Q: The target is nucleoid-associated protein Cphy_0047.

Target sequence: MAKRGGFPGGNMPGNMNNLMKQAQRMQKQMEDKTKEMEEKQWEATAGGGAVTVTVSGKKEVVSVKLSKEVVDPDDIEMLEDLIVAATNEALRKMEEESASAMNSIAGGLGNFGGLGGLF

Starting minibinder: DERRLRAIAESLRRAAEAEGLPPSDPELYAFAEFVIDVVDRKGTDDPEYIRRFMERAVRILKRRARR

Folding the sequences together gives this model.
């Protein structure tokens, strides 16, 4: 569905200085959001809470918590698989929220048409 | 996908019930998601590997039920 051209005359494209200032504000908003996200943490589990991993927005693993039930010297590979699964899920949550936040900032310029609701 | 997740969760339920465990649905689905993650990451479709992996997962469920 094409939503372009729904506002044909109001905003002439000849005002590049205002577009550059908006781009600079968007750049600043993204920098500020990036710093905000670096201070946040995300947590995920594997095995219904058997392993819990916390990561930060600096892309660091902050903590790994194991339940006693998964610590088995005769099955270290299951523990390793649980840690990998929880770590990847925590990273996925972090990346998903970060991408959503950046898309909201960039999408603010793309919403000027407002035409999705008129159809 | 949802059908694959449900099939694995049902297999885990049957294996756990054979060991005398009645795990909750959230526990089963959490472990089913874990099974899918490992199988997909390792790139295996070997039914024997998957069966043995499920048996190991059931041992964890059994230990947790005993606490």
């Amino acid at each position: 569905m094409a939503k372009r051209g729904g506002f044909p005359g109001g905003n002439m494209p000849g005002n590049m200085n205002n577009l550059m200032k908006q781009a600079q504000r968007m750049q600043k908003q993204m920098e500020d959001k990036t710093k905000e996200m670096e201070e946040k943490q995300w947590e995920a589990t594997a095995g219904g809470g058997a392993v819990t991993v916390t990561v930060s927005g600096k892309k660091e693993v902050v903590s790994v918590k194991l339940s006693k039930e998964v610590v088995d010297p005769d099955d270290i590979e299951m523990l390793e698989d649980l840690i990998v699964a929880a770590t990847n899920e925590a990273l996925r949550k972090m990346e998903e929220e970060s991408a959503s936040a950046m898309n909201s900032i960039a999408g603010g310029l793309g919403n000027f048409g407002g035409l999705g609701g008129l159809f | 996908d949802e059908r694959r997740l449900r099939a694995i969760a049902e297999s885990l339920r049957r294996a756990a019930e054979a060991e005398g465990l009645p795990p909750s649905d959230p526990e089963l689905y959490a472990f089913a998601e874990f099974v899918i993650d490992v199988v997909d990451r390792k790139g295996t479709d070997d039914p024997e590997y998957i069966r043995r992996f499920m048996e190991r997962a059931v041992r964890i469920l059994k230990r947790r039920a005993r606490r």

All the structures and binding outcomes that follow are computed, and none is a measurement.

What do A15L, E27A and R67Q do in the first round?

A: The design is predicted to bind more tightly and becomes the parent. Binder positions 15 and 27, in helices 1 and 2, make no lasting target contact. At the tail, Arg67 grazes target Glu69, while Gln67 grazes Lys68 too. Elsewhere, binder Arg41 and Arg64 gain salt bridges to target Asp81 and Glu69 respectively, and binder Ile60 meets Glu69. These contacts may explain the gain, but no single change can be credited.

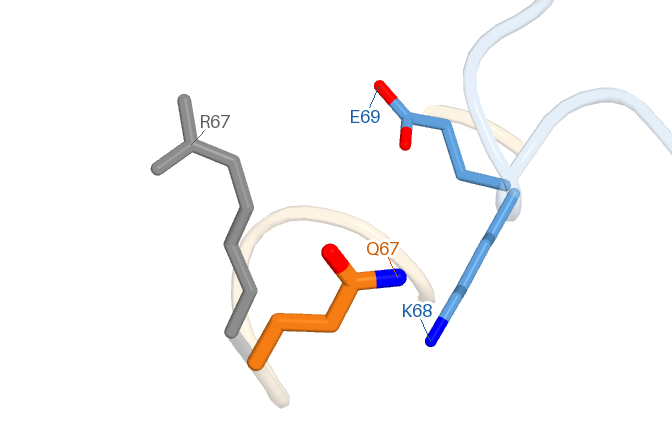
R67Q near target Lys68 and Glu69, with the old side chain gray, the new one orange and the target blue. In every panel, a dashed line is a polar contact in that particular model; the description keeps to bonds found in a majority of the models.

Q: What about R41M?

A: It is a far poorer predicted binder, with no reliable placement on the target. In the parent, helix 2's Arg41 pairs with target Asp81 and lies against Val84. Methionine keeps a long, flexible chain but drops the charge, suggesting that the salt bridge matters.

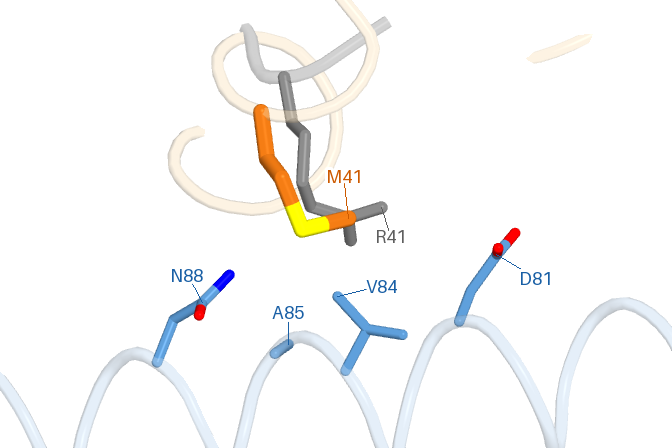
R41M beside target Asp81 and Val84.

Q: And F34S, I60V and R63Q?

A: They are predicted to destabilize the complex greatly, leaving its arrangement uncertain. The parent's Phe34, in helix 2, covers target Met78, Asp81, Leu82 and Ala85. In helix 3, Ile60 touches target Glu69, Val70 and Met78, while Arg63 pairs with Asp72 and hydrogen-bonds to the Glu69 backbone. Nonpolar bulk and a charge go together, so either loss could be responsible.

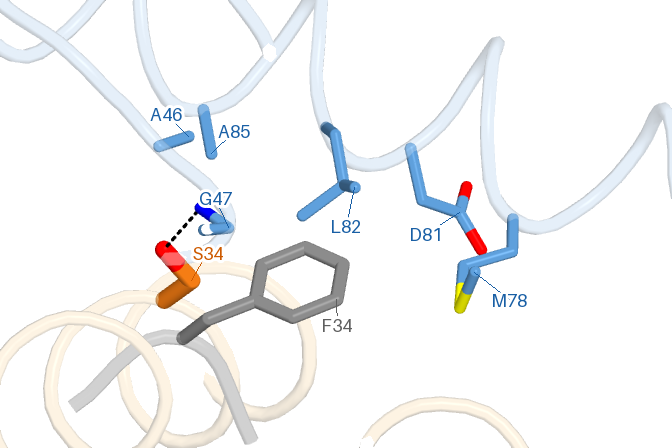
F34S with target Met78, Asp81, Leu82 and Ala85.

Q: How do K42Y and R63V fare?

A: The variant ranks far lower and cannot be placed with confidence. Binder Lys42, in helix 2, normally forms salt bridges with target Glu77 and Asp81, as Arg63 does with Asp72. Neither tyrosine nor valine is positive, which probably suits this acidic surface poorly.

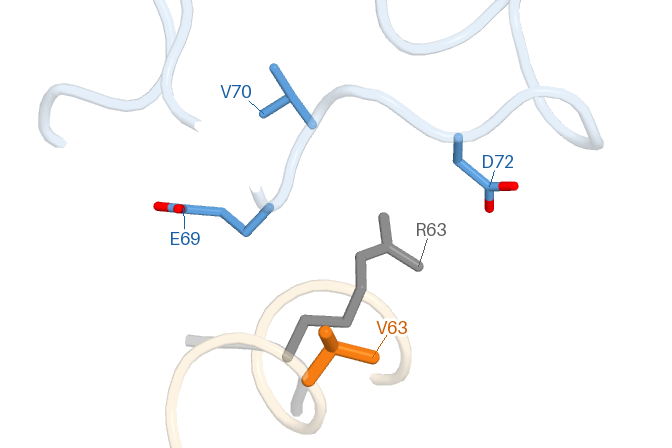
R63V laid onto the parent's pose, near target Glu69, Val70 and Asp72.

Q: Next come D37T, R41L and R63H.

A: Predicted binding is much weaker, with no dependable pose. The parent's Asp37, in helix 2, rests against target Ala85. The likelier trouble is losing the binder arginines that pair with target Asp81 and Asp72, since leucine is neutral and histidine is short and mostly uncharged.

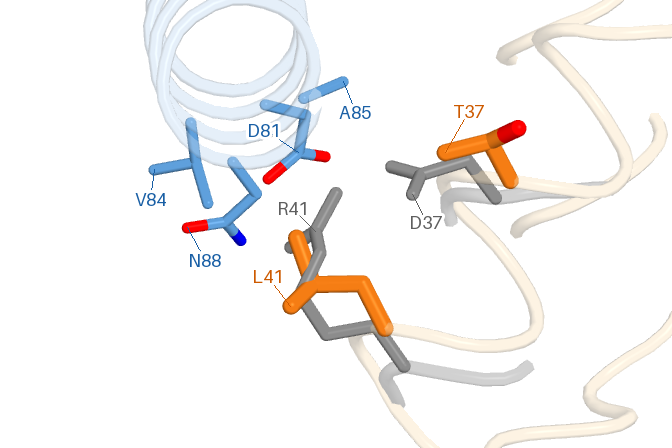
R41L and D37T near target Asp81, Val84 and Ala85.

Q: What does R56M do?

A: It ranks lower, and the binder shifts. Helix 3's Arg56 pairs with target Asp75 and Glu77 and leans on Met78. Met56 instead sits among target Ala50, Glu69, Val70, Met78 and Leu82. Binder Phe31, Phe34 and Tyr49 gain contacts, but Phe34, Arg41 and Ile60 lose target Met78, Val84 and Val70 respectively. The salt bridges seem to hold the binder in register, and new nonpolar contacts do not compensate.

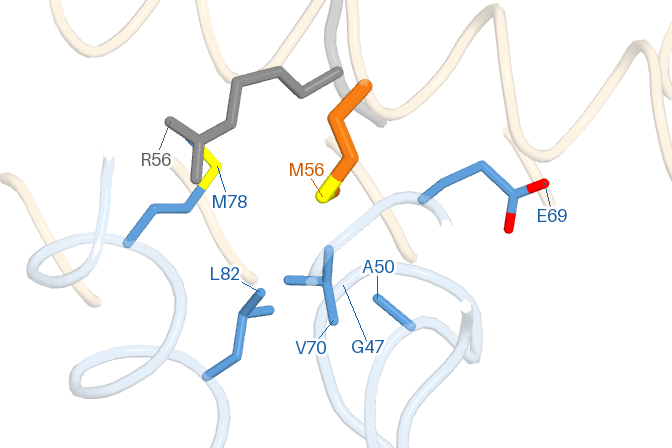
R56M, with the old binder laid onto the new pose, among target Ala50, Val70, Met78 and Leu82.

Q: And R41I?

A: This is predicted to bind far more weakly, with no trustworthy pose. Isoleucine might suit target Val84, but it cannot pair with Asp81. As with methionine, a nonpolar side chain appears insufficient at binder position 41.

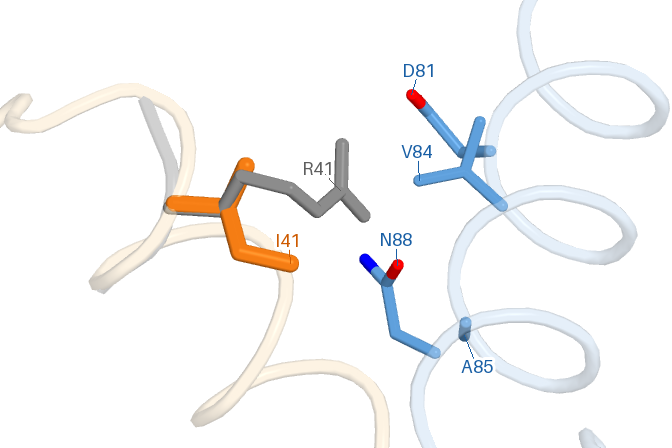
R41I laid onto the parent's pose, beside target Asp81 and Val84.

Q: What happens with E10A and D37A?

A: The pair is predicted to stabilize the complex and is carried forward. Binder position 10, in helix 1, stays off the target, and Ala37 gives up Asp37's contact with target Ala85. The contacts do not explain the gain. Less negative charge may help against an acidic surface, and alanine favors helices.

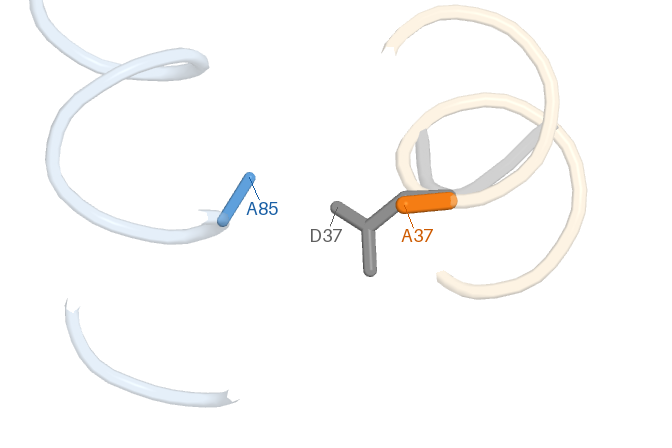
D37A near target Ala85.

Q: How about F31L, F53Y and R56H?

A: Together they make a much poorer predicted binder. In helix 2, Phe31 lies against target Gly47, which Leu31 only brushes. In helix 3, Tyr53 keeps Phe53's contact with target Met78 and adds a hydrogen bond to Asp81. His56 still touches target Met78 and hydrogen-bonds to Asp75, but the salt bridges to Asp75 and Glu77 vanish. Binder Ile60 also loses target Glu69. Hydrogen bonds may be weak substitutes for charge pairs here, though no change is isolated.

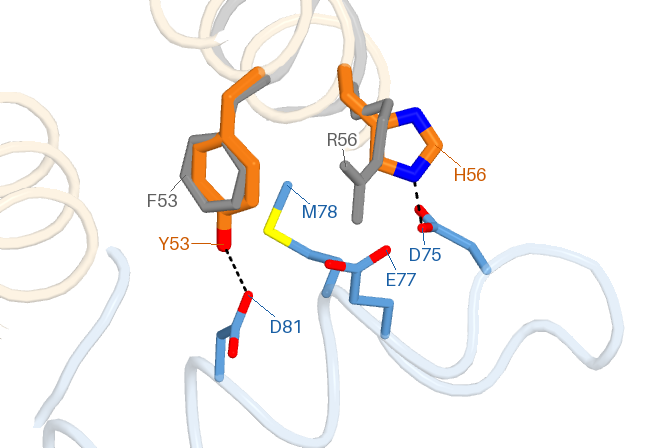
R56H and F53Y with target Asp75, Glu77, Met78 and Asp81.

Q: And F34H, F53H and Q67R?

A: The design ranks far lower. Binder His34 keeps most of phenylalanine's contacts but loses target Ala85. His53 stays on target Met78 and hydrogen-bonds to Asp81, while Arg67 loses the hydrogen bond this parent's Gln67 makes to target Glu69. Binder Phe31, Tyr49 and Arg56 add contacts without rescuing it. Polar rings may be a poor match for the greasy patch around target Met78.

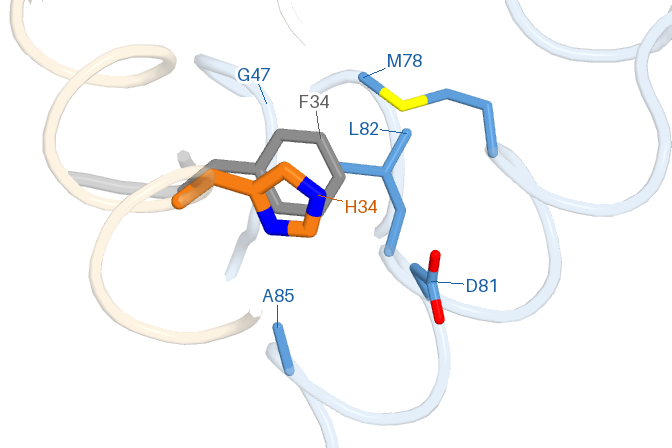
F34H against target Met78, Leu82 and Ala85.

Q: What follows from F34Y, V38T and F53A?

A: The complex is predicted to be strongly destabilized, with no clear binding mode. Hydroxyl groups arrive at binder position 34, over the target's nonpolar patch, and at 38, where helix 2's valine touches target Asp81. Ala53 removes the ring beside target Met78. Burying polar groups and leaving a gap could both be costly.

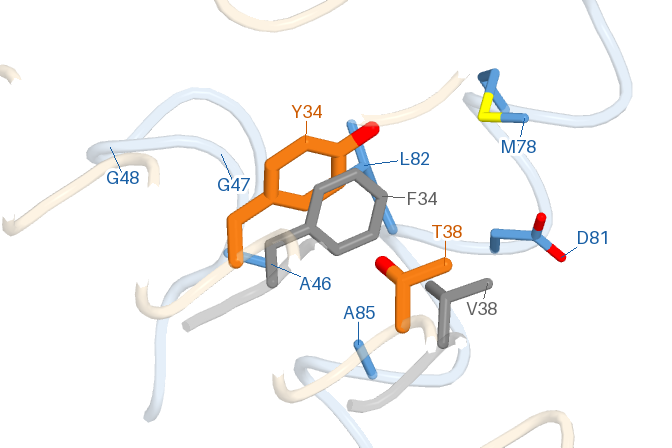
F34Y and V38T near target Met78, Asp81, Leu82 and Ala85.

Q: What about F53L?

A: It is a better predicted binder and becomes the parent. Binder Leu53 touches target Met78 just as phenylalanine does, so the contacts offer no clear reason. An aromatic ring seems unnecessary, and leucine may fit more comfortably while staying hydrophobic.

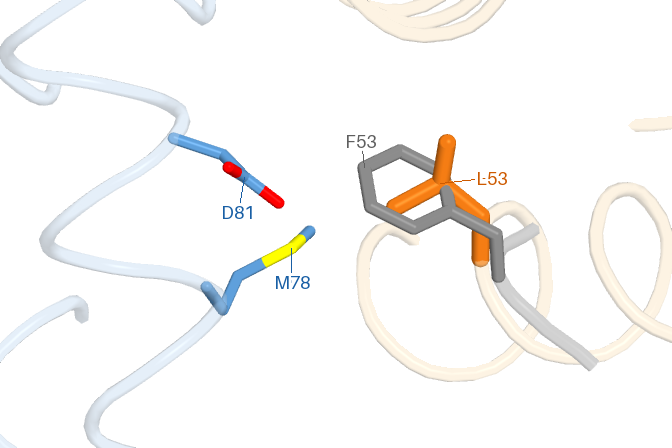
F53L beside target Met78 and Asp81.

Q: Next are A37G, Y49L and R64S.

A: These are predicted to weaken binding greatly. Binder position 37 remains off the target, though glycine may loosen helix 2. In helix 3, Leu49 loses tyrosine's light contact with target Glu77 and Asp81. Arg64 hydrogen-bonds to the target's Gly47 backbone and pairs with Glu69, whereas Ser64 merely skims Glu69. Binder Phe31 gains target Met78, but Leu53 loses it, and Lys42 loses its bridge to target Glu77. Arginine's reach and charge are plausibly the main loss.

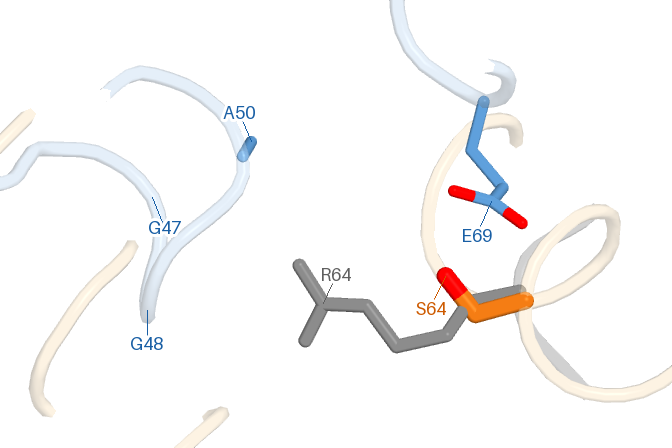
R64S near target Gly47, Gly48 and Glu69.

Q: And I60G with Q67Y?

A: The variant ranks much lower, and its position on the target is unresolved. Glycine removes the binder side chain that meets target Glu69, Val70 and Met78, probably leaving a cavity and weakening helix 3. Binder Gln67 only grazes target Lys68 and Glu69 in this parent, and tyrosine's share in the result is unknown.

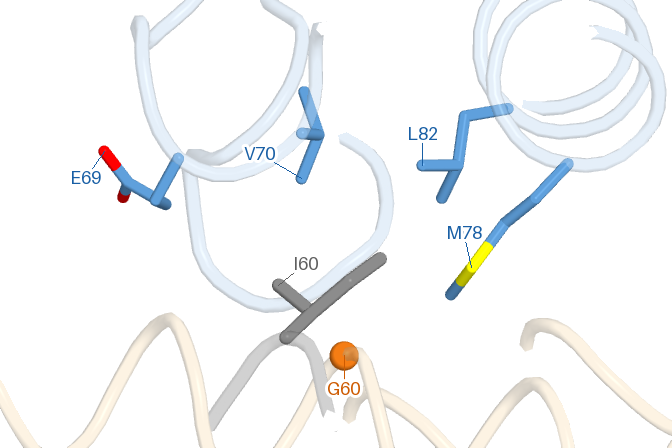
I60G with target Glu69, Val70 and Met78.

Q: How do F34D and R41A do?

A: They give a far poorer predicted binder with no credible pose. Binder Asp34 would put a negative charge by target Met78 and Leu82, close to the like-charged Asp81. Ala41 meanwhile removes a positive partner for that aspartate. Both look unfavorable.

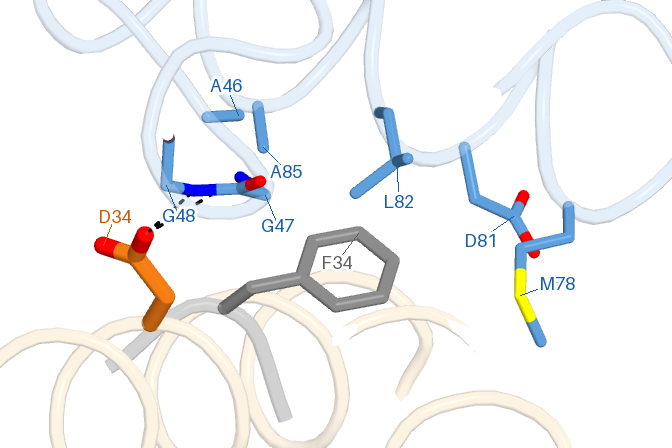
F34D near target Met78, Asp81 and Leu82.

Q: What of I60Y and R63W?

A: Binding is predicted to be far weaker, and no pose is convincing. Binder Tyr60 may crowd the space by target Val70 and Met78, while Trp63 cannot keep arginine's salt bridge to target Asp72.

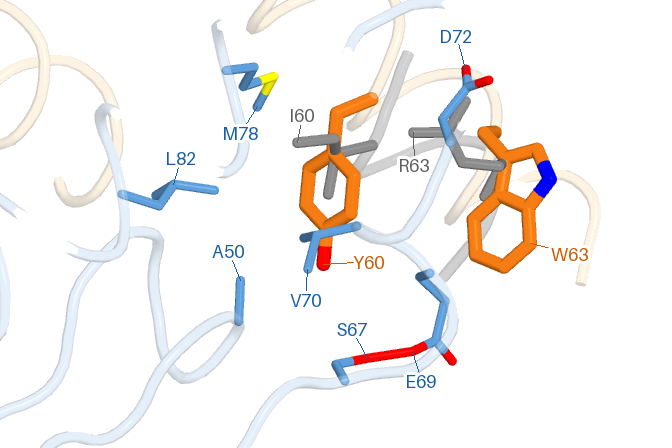
I60Y and R63W near target Glu69, Val70, Asp72 and Met78.

Q: And I60M?

A: It ranks far lower. Binder Met60 keeps isoleucine's contacts and also reaches target Leu82. However, binder Lys42 loses its bridges to target Glu77 and Asp81, and Leu53 loses target Met78. The longer side chain may unsettle the neighboring helix, suggesting that shape matters here as well as hydrophobicity.

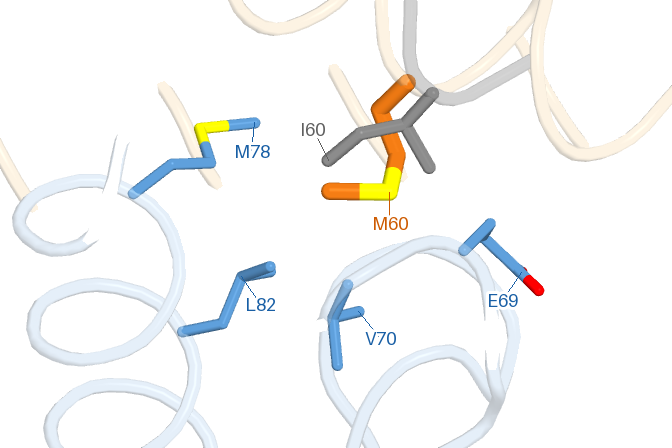
I60M with target Val70, Met78 and Leu82.

Q: What do P22D, V39L and R52S do?

A: The design is predicted to bind more tightly and becomes the parent. These binder positions, in a loop, helix 2 and helix 3 respectively, have no persistent target contact before or after. Binder Arg64 moves its backbone hydrogen bond from target Gly47 to Gly48, Gln67 hydrogen-bonds to target Glu69, and Leu53 leaves target Met78. Any benefit is presumably indirect and cannot be assigned to one change.

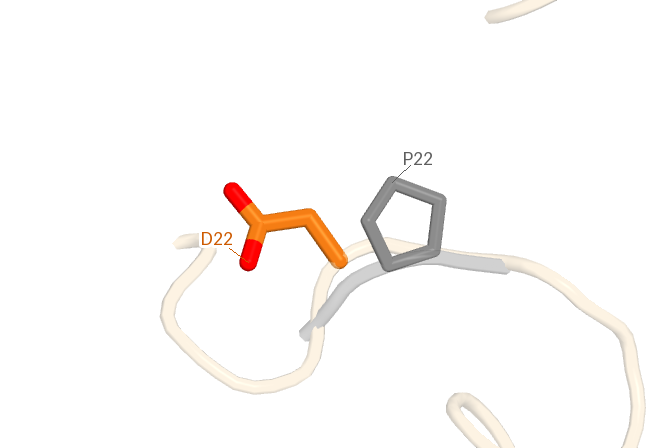
P22D, with no target residue close enough to draw.

Q: And F34Y, A37L and R64E?

A: They are predicted to destabilize the complex severely, leaving no reliable pose. Binder Tyr34 brings a hydroxyl to the target's nonpolar patch, and Leu37 adds bulk nearby. Glu64 cannot donate arginine's hydrogen bond to target Gly48 and would probably repel Glu69.

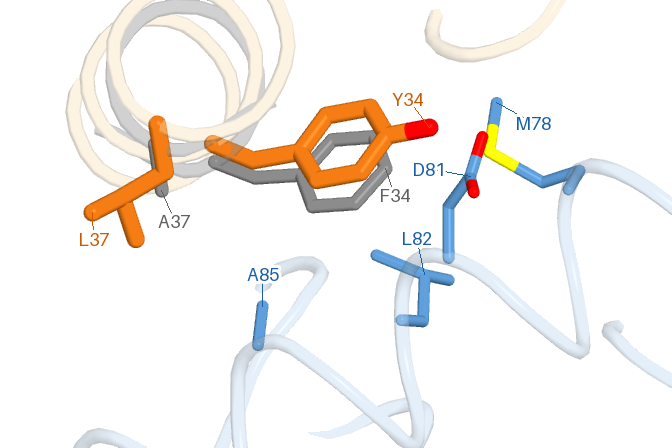
F34Y and A37L near target Met78, Asp81, Leu82 and Ala85.

Q: Which design is best overall?

A: The one carrying A15L, E27A, R67Q, E10A, D37A, F53L, P22D, V39L and R52S. It is a far better predicted binder than the start, with a confidently modelled interface.

Final sequence: DERRLRAIAASLRRLAEAEGLDPSDPALYAFAEFVIAVLDRKGTDDPEYIRSLMERAVRILKRRARQ

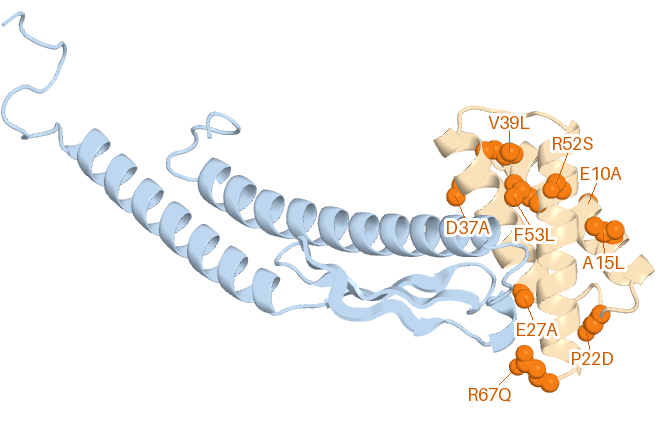
The final complex, with the target pale blue, the binder pale orange and the changed side chains as orange spheres.

Q: What does this target want from a binder?

A: The predictions favor a nonpolar center ringed by positive charge. Binder Phe34 covers target Met78, Leu82 and Ala85, and Ile60 fits against Glu69 and Met78, supported by binder Phe31 and Val38. Leucine is preferred to phenylalanine at binder position 53.

Around that center, the predictions favor long, basic binder side chains: Arg41 for target Asp81, Lys42 for Glu77 and Asp81, Arg56 for Asp75 and Glu77, Arg63 for Asp72, and Arg64 for Glu69 and the Gly48 backbone. Binder Gln67 adds a hydrogen bond to target Glu69.

They disfavor neutralizing or reversing those charges, making binder position 34 polar, and reshaping Ile60. The evidence is most direct for Arg41, Arg56 and Ile60, each changed alone. The gains come from changes at or beyond the edge of the interface that leave these anchors in place.